Researcher: The target is the flagellar protein FliT from Eubacteriales, possibly just one domain of it. Its sequence is: MEEIFNNYKNITRAIILNLKNGLDVENLMNKREYIIKKIVESDFDKALLKEMYINKGIMKLDKELEEVIKEEQKSVRNELQSLYNRRKANNMYENNKKINSFFNRKI

The binder is a nanobody, numbered sequentially rather than by an antibody scheme, and starts as: QVKLEESGGGLVQAGGSLRLSCAASERTVISKDMAWFRQAPGAEREFVAVIGALFGDTYYADSVKGRFTISRDNAKVTVYLQMNNLKREDTAVYFCAVPRWSVPGVEPEDFVYWGQGTQVTVSS

A model of the two together, with the target as the first chain:
């Protein structure tokens, strides 16, 4: 149980760092999703799991991840708008499409 | 690809109850939050409720708190919305939604998989 949360923390910290440095996070996100699946499928006491989640600072890390992702999404949208405003006839926003599609495939 | 299929909508009198279901096509959804949104005619899609993957924590829009209950069944990969004491204002198409990754959020932009929706109509 404790090792699972240590892995969760380490992966989440790596995701946050890579997002701030503009690096790819897809493999790390997949690893984090796998850990969540293992916790959900486990026979561990869910109340004890929640206590460890809060007390080990993982809830705080998840909130930081949310904030970093929102900041990156906002930055990508601002860059697309700036490119669009400068080059309306040319549709020059393709450069930022990769990051936006990574987070928000439907839009 | 995750597919979401809502059911349980219909016509109901004010004060009545309905239970919506949303089944997901992939078991990968059990690691993700599952949410309900709704859209009334001429309005933007609005958040209704969300249930977390890890601990089943729930969060509700103020307009439905105390009347609606979200729950999930991971064996069936299904989320439910029990709607009690329905009002005319609850008339909308109700959508099930799932994010790409398990990151907290309640804005429509946080969700990438959407069902087709199920109509709920509350009459006087």
């Amino acid at each position: 149980m404790e090792e699972i949360f240590n892995n969760y923390k380490n992966i989440t910290r790596a995701i946050i760092l890579n997002l701030k440095n503009g690096l790819d996070v897809e493999n790390l996100m997949n690893k984090r999703e796998y850990i969540i699946k293992k916790i959900v499928e486990s026979d561990f006491d869910k109340a004890l799991l929640k206590e460890m989640y809060i007390n080990k600072g993982i809830m705080k890390l998840d909130k930081e991840l949310e904030e970093v992702i929102k900041e990156e999404q906002k930055s990508v949208r601002n860059e697309l708008q700036s490119l669009y405003n400068r080059r309306k006839a040319n549709n020059m926003y393709e450069n930022n499409k990769k990051i936006n599609s990574f987070f928000n495939r439907k839009i | 690809q995750v597919k979401l299929e809502e059911s349980g909508g219909g016509l109901v009198q004010a004060g009545g109850s309905l239970r919506l279901s949303c089944a997901a096509s992939e078991r990968t959804v059990i690691s993700k939050d599952m949410a309900w949104f709704r859209q009334a005619p001429g309005a933007e899609r609005e958040f209704v409720a969300v249930i977390g993957a890890l601990f089943g924590d729930t969060y509700y829009a103020d307009s439905v708190k105390g009347r609606f209950t979200i729950s999930r069944d991971n064996a069936k990969v299904t989320v439910y919305l029990q709607m009690n004491n329905l009002k005319r204002e609850d008339t909308a198409v109700y959508f099930c939604a799932v994010p790409r990754w398990s990151v907290p959020g309640v804005e429509p932009e946080d969700f990438v998989y959407w069902g087709q929706g199920t109509q709920v109509t509350v009459s006087s």

What is the site like?

Modeller: It is a helical surface mixing hydrophobic side chains with acidic and basic ones. Every structure here, and every gain, loss or tie, is a computed estimate rather than a measurement.

Researcher: Does the Phe55→Tyr variant, changed in CDR2, still hold the target as well as before?

Modeller: No, it is predicted to hold far less well. Phe55 rests against the target's Leu49, Lys50 and Tyr53, whereas the variant cannot be placed reliably. The added hydroxyl may suit that largely nonpolar patch poorly.

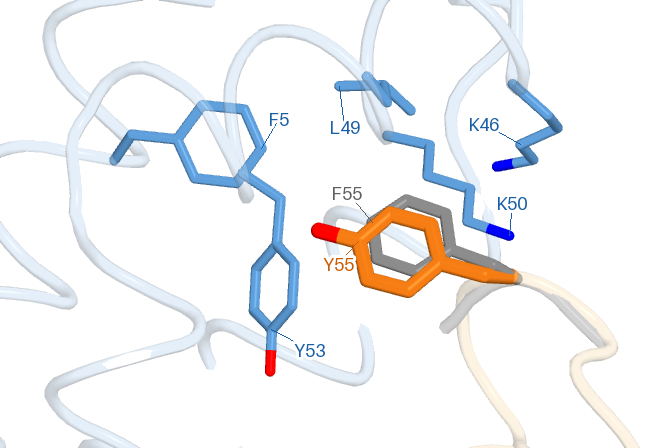
Phe55→Tyr on the earlier pose near target Leu49, Lys50 and Tyr53, with the old side chain gray, the new orange and target residues blue. The close-ups each come from a single predicted structure, whose polar contacts are dashed; the description keeps to bonds found in a majority of the models.

Researcher: Is binding better after Ser31→Ala in CDR1, or not?

Modeller: Better, by prediction, and this becomes the running best. Alanine keeps contact with target Ile36 and Lys37 but drops a hydrogen bond to target Glu33. The binder's Ser102 also loses its bonds to that glutamate, while its Lys32 settles against it. A small nonpolar group perhaps suits this spot better than a hydroxyl.

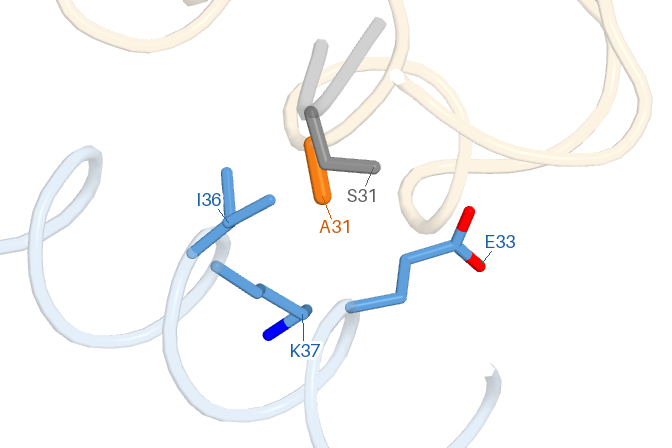
Ser31→Ala beside target Glu33, Ile36 and Lys37.

Researcher: Rate Ser102→Ala in CDR3 as positive, negative or null for affinity.

Modeller: Null is the prediction, so it isn't kept. The hydrogen bond to target Arg32 survives because it comes from the backbone, and alanine touches target Glu33. The hydroxyl seems dispensable in this design.

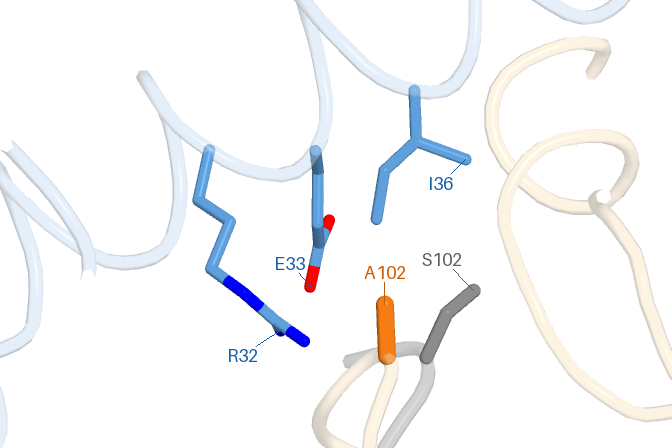
Ser102→Ala with target Arg32, Glu33 and Ile36.

Researcher: After Ala31→Pro, does the binder attach better than before?

Modeller: No, it is modelled to attach less well. The binder shifts, and position 31 trades target Ile36 for Val40 while retaining Lys37. The binder's Ile30 loses target Lys37, Val40 and Glu41, suggesting that proline's rigid ring displaces its neighbour.

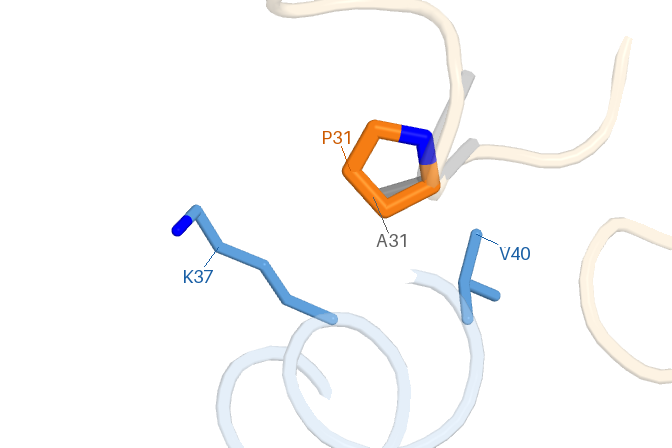
Ala31→Pro near target Lys37 and Val40, with the old binder laid onto the new pose.

Researcher: If the running best acquires Phe55→Asp, which way does binding move?

Modeller: Downward, in the prediction. Aspartate finds no lasting partner to replace target Leu49, Lys50 and Tyr53. The pose shifts, and despite some new contacts, the binder's Ile30 and Ala31 lose part of their hold. A short, charged group probably cannot stand in for the ring.

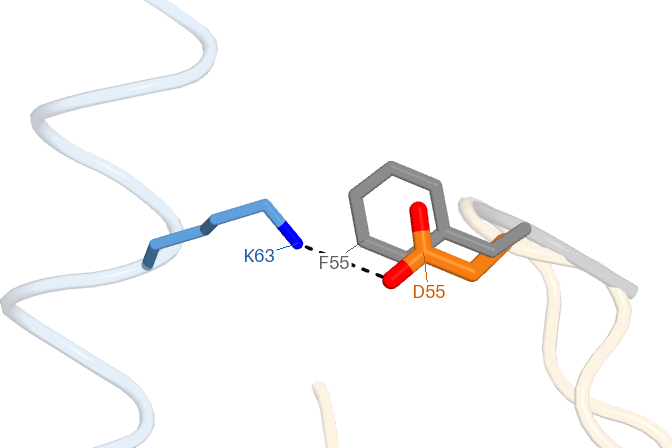
Phe55→Asp with target Lys63, the old binder laid onto the new pose.

Researcher: Does the Leu54→Met variant, in CDR2, hold on as well?

Modeller: Yes, about as well by prediction, so leucine stays. Methionine keeps target Ile36 and Ile39 and reaches Tyr8 and Tyr53, but loses a backbone hydrogen bond to target Lys46. Either hydrophobic chain appears to serve.

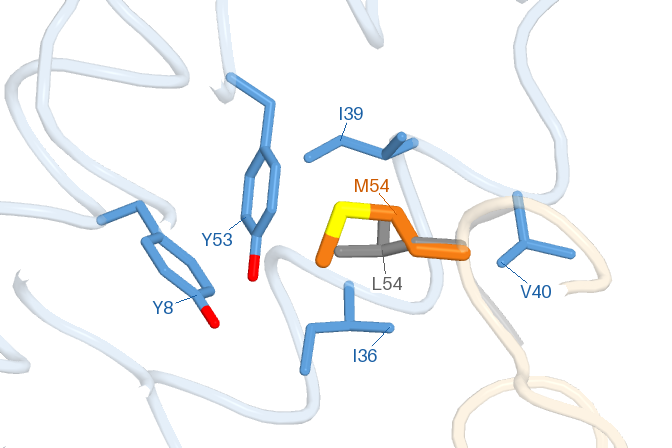
Leu54→Met among target Tyr8, Ile36, Ile39 and Tyr53.

Researcher: Is binding better after Pro104→Tyr in CDR3?

Modeller: Not better; predicted binding is essentially unchanged, and proline stays. Proline sits against target Glu66, while tyrosine only grazes that residue and target Lys70, so its bulk seems to add little.

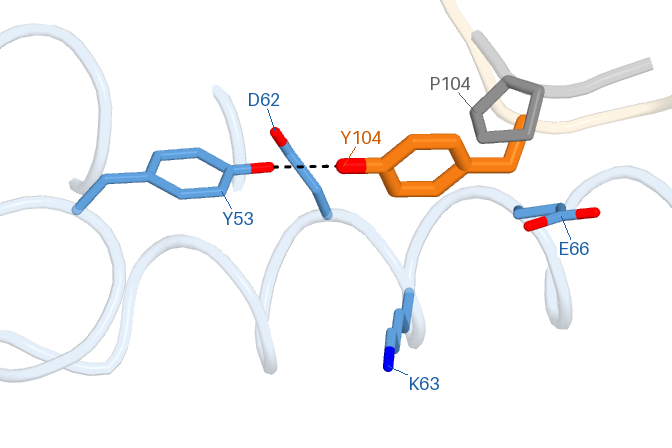
Pro104→Tyr near target Asp62, Lys63 and Glu66.

Researcher: How does Phe55→Tyr rate for affinity with Ala31 in place?

Modeller: Strongly negative, by prediction. Phenylalanine's contacts with target Leu49, Lys50 and Tyr53 again give way to an uncertain placement, so blaming the hydroxyl's fit remains an inference.

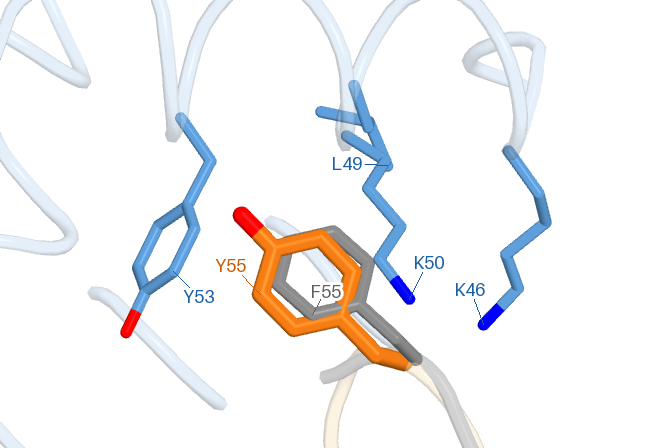
Phe55→Tyr laid onto the earlier pose, with target Lys46, Leu49, Lys50 and Tyr53.

Researcher: Does the binder attach better after Glu109→Ser in CDR3?

Modeller: No, it is expected to attach about as before, and the swap isn't kept. The salt bridge to target Arg77 disappears, and serine has no stable partner. That bridge may be worth little, though a regained backbone bond from binder Ser102 to target Glu33 could compensate.

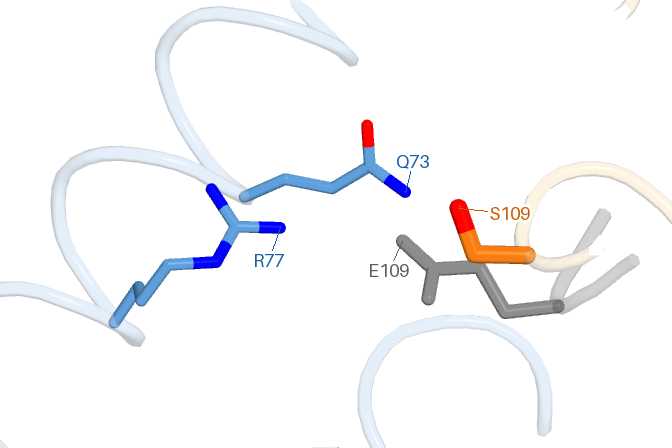
Glu109→Ser near target Gln73 and Arg77.

Researcher: Which way would binding move with Ile30→Phe in CDR1?

Modeller: The computed direction is downward. Isoleucine lies across target Lys37, Val40 and Glu41, while phenylalanine keeps only Val40, and binder Ala31 loses target Ile36. The broad ring probably fits this helix less closely.

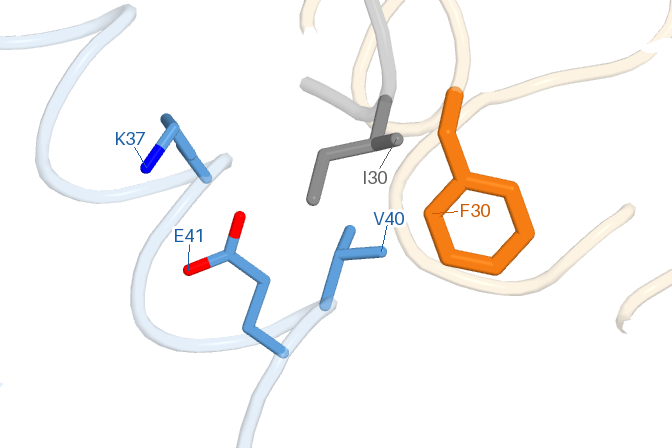
Ile30→Phe beside target Lys37, Val40 and Glu41.

Researcher: Does the Asp57→Arg variant, in CDR2, still hold on as well?

Modeller: No, its predicted hold is far weaker. Reversing the charge replaces a salt bridge to target Lys50 with one to target Glu66. Another forms between binder Glu107 and target Arg77, but CDR1 loses contacts with target Lys37 and Ile36. A positive charge near Lys50 may be unwelcome.

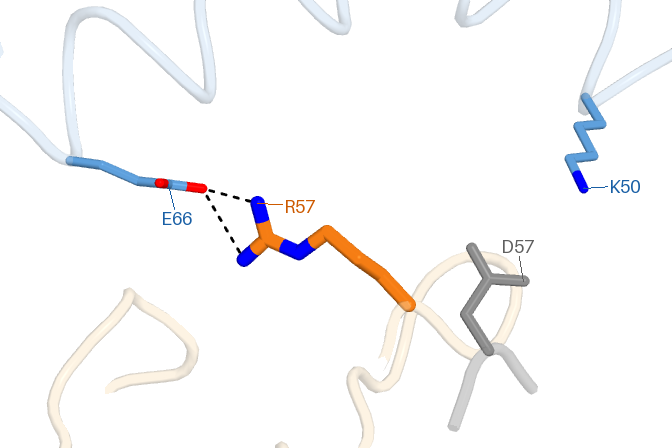
Asp57→Arg with target Lys50 and Glu66.

Researcher: Is binding better after Trp101→Arg in CDR3, or not?

Modeller: Better, the prediction says, and it joins Ala31 in the running best. Arginine keeps tryptophan's contact with target Met29 and adds a salt bridge to target Glu26, plausibly suiting both with its long stem and charged tip. The pose also shifts, restoring binder Ser102's side-chain hydrogen bond to target Glu33.

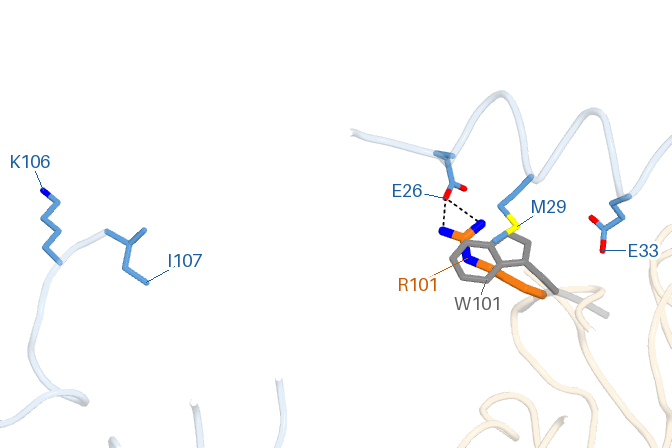
Trp101→Arg near target Glu26, Met29 and Glu33.

Researcher: Rate Asp110→Asn in CDR3 as positive, negative or null.

Modeller: Negative for predicted affinity. Both residues hydrogen-bond to target Gln73, so the local contact doesn't explain it. The missing charge may matter, or distant changes such as binder Arg27 losing its bridge to target Glu41.

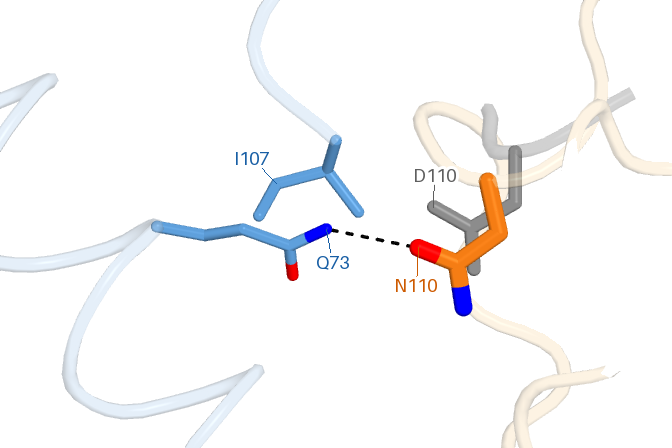
Asp110→Asn with target Gln73 and Ile107.

Researcher: After Val103→Ile in CDR3, does the binder attach better?

Modeller: No, it is modelled about as before, and valine stays. Isoleucine keeps target Ile69 but leaves Met29, while polar contacts around target Glu33 rearrange. A slightly larger hydrophobic group seems tolerated.

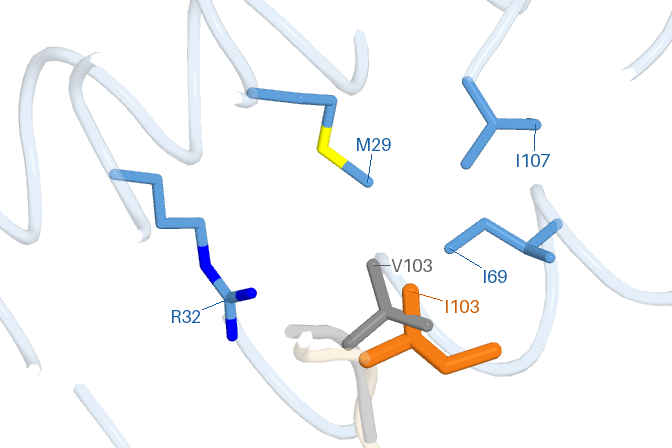
Val103→Ile among target Met29, Arg32 and Ile69.

Researcher: If the running best acquires Gly105→Asp in CDR3, where does binding go?

Modeller: Down, by prediction. Glycine's backbone hydrogen bond to target Lys70 gives way to a salt bridge, but aspartate also presses against target Glu66. Repulsion and the lost bond may outweigh the new pairing.

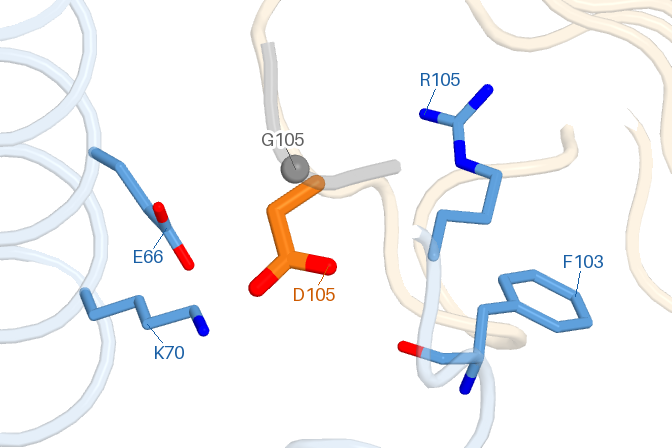
Gly105→Asp beside target Glu66 and Lys70.

Researcher: Does the Ser102→Arg variant hold on as well as before?

Modeller: No, far less well in the prediction. Serine hydrogen-bonds to target Arg32 and Glu33. Arginine instead reaches target Tyr8, Ile36 and Asp62, but brings its charge close to Arg32. The binder's Val103, Pro104 and Gly105 each lose contact with a partner, suggesting that the long chain disturbs the loop.

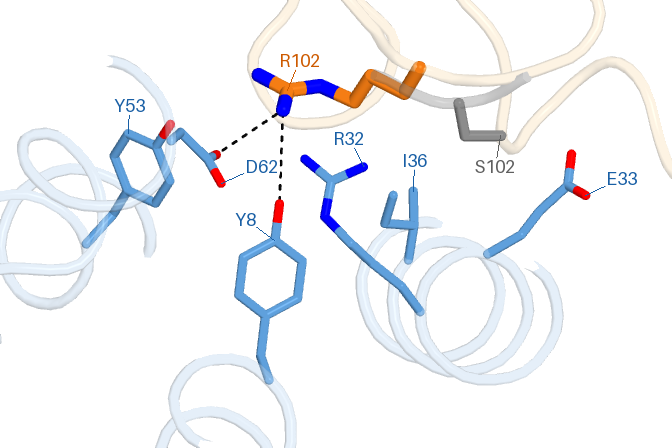
Ser102→Arg among target Tyr8, Arg32, Ile36 and Asp62.

Researcher: Is binding better after Gly105→Tyr?

Modeller: No, it is predicted to be worse. Tyrosine leans on target Glu66, which binder Pro104 no longer touches, and the backbone bond to target Lys70 goes. Both aspartate and neutral tyrosine lose that bond, so glycine's size or flexibility may be what counts.

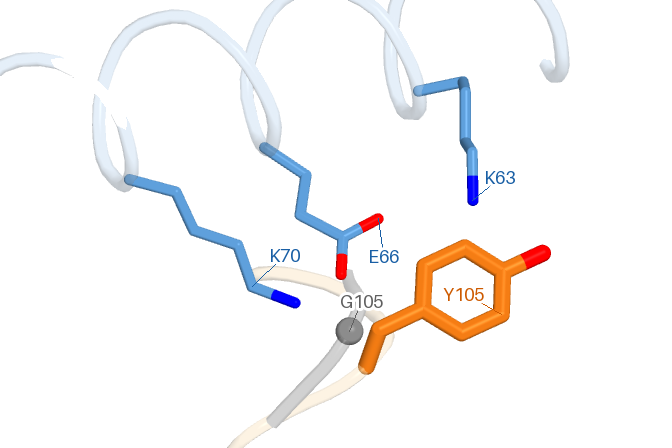
Gly105→Tyr near target Lys63, Glu66 and Lys70.

Researcher: Is Asp110→Tyr positive, negative or null for affinity?

Modeller: Negative, as computed. The hydrogen bond to target Gln73 is exchanged for hydrophobic contact with target Ile69 and Ile107, and the binder's Ala31, Lys32 and Ser102 lose interactions with target Glu33. Like asparagine, tyrosine removes the negative charge, a possible common cause.

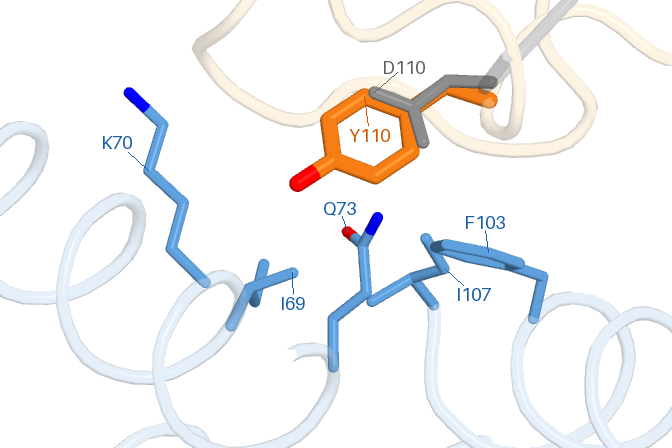
Asp110→Tyr with target Ile69, Gln73 and Ile107.

Researcher: Which design is best overall?

Modeller: Ser31→Ala/Trp101→Arg, predicted to bind far better than the start, with moderate confidence in its interface. Its sequence is: QVKLEESGGGLVQAGGSLRLSCAASERTVIAKDMAWFRQAPGAEREFVAVIGALFGDTYYADSVKGRFTISRDNAKVTVYLQMNNLKREDTAVYFCAVPRRSVPGVEPEDFVYWGQGTQVTVSS

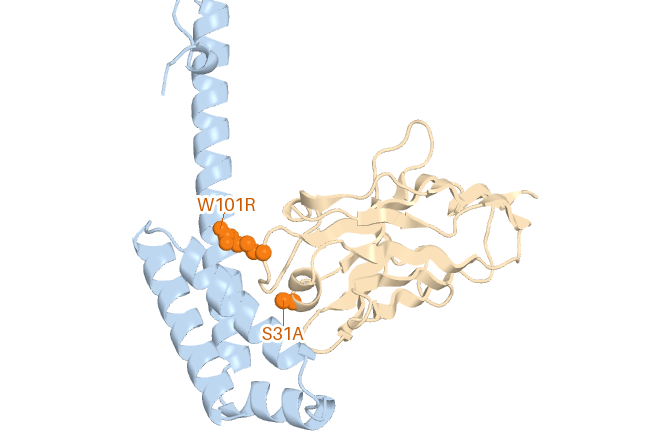
The final complex, with the target pale blue, the binder pale orange and the Ser31→Ala/Trp101→Arg side chains as orange spheres.

Researcher: What does this target want from a binder?

Modeller: The predictions favor closely fitting nonpolar side chains in CDR1 and CDR2. Binder Ile30 and a small Ala31 cover the target helix from Glu33 to Glu41, leucine or methionine at 54 meets target Ile36 and Ile39, and Phe55 lies against target Leu49, Lys50 and Tyr53.

In CDR3 they favor arginine at 101 for target Glu26 and Met29, a small residue at 102 beside target Arg32, valine or isoleucine at 103 for target Ile69, glycine at 105 and aspartate at 110. Binder positions 104 and 109 each tolerate the swap tried.

They disfavor tyrosine at 55 and arginine at 57 or 102 most strongly. Also avoid phenylalanine at 30, proline at 31, aspartate at 55, added bulk at 105 and loss of charge at 110. A new salt bridge is no guarantee: here it accompanies a predicted gain only where the swapped residue also keeps its old interaction.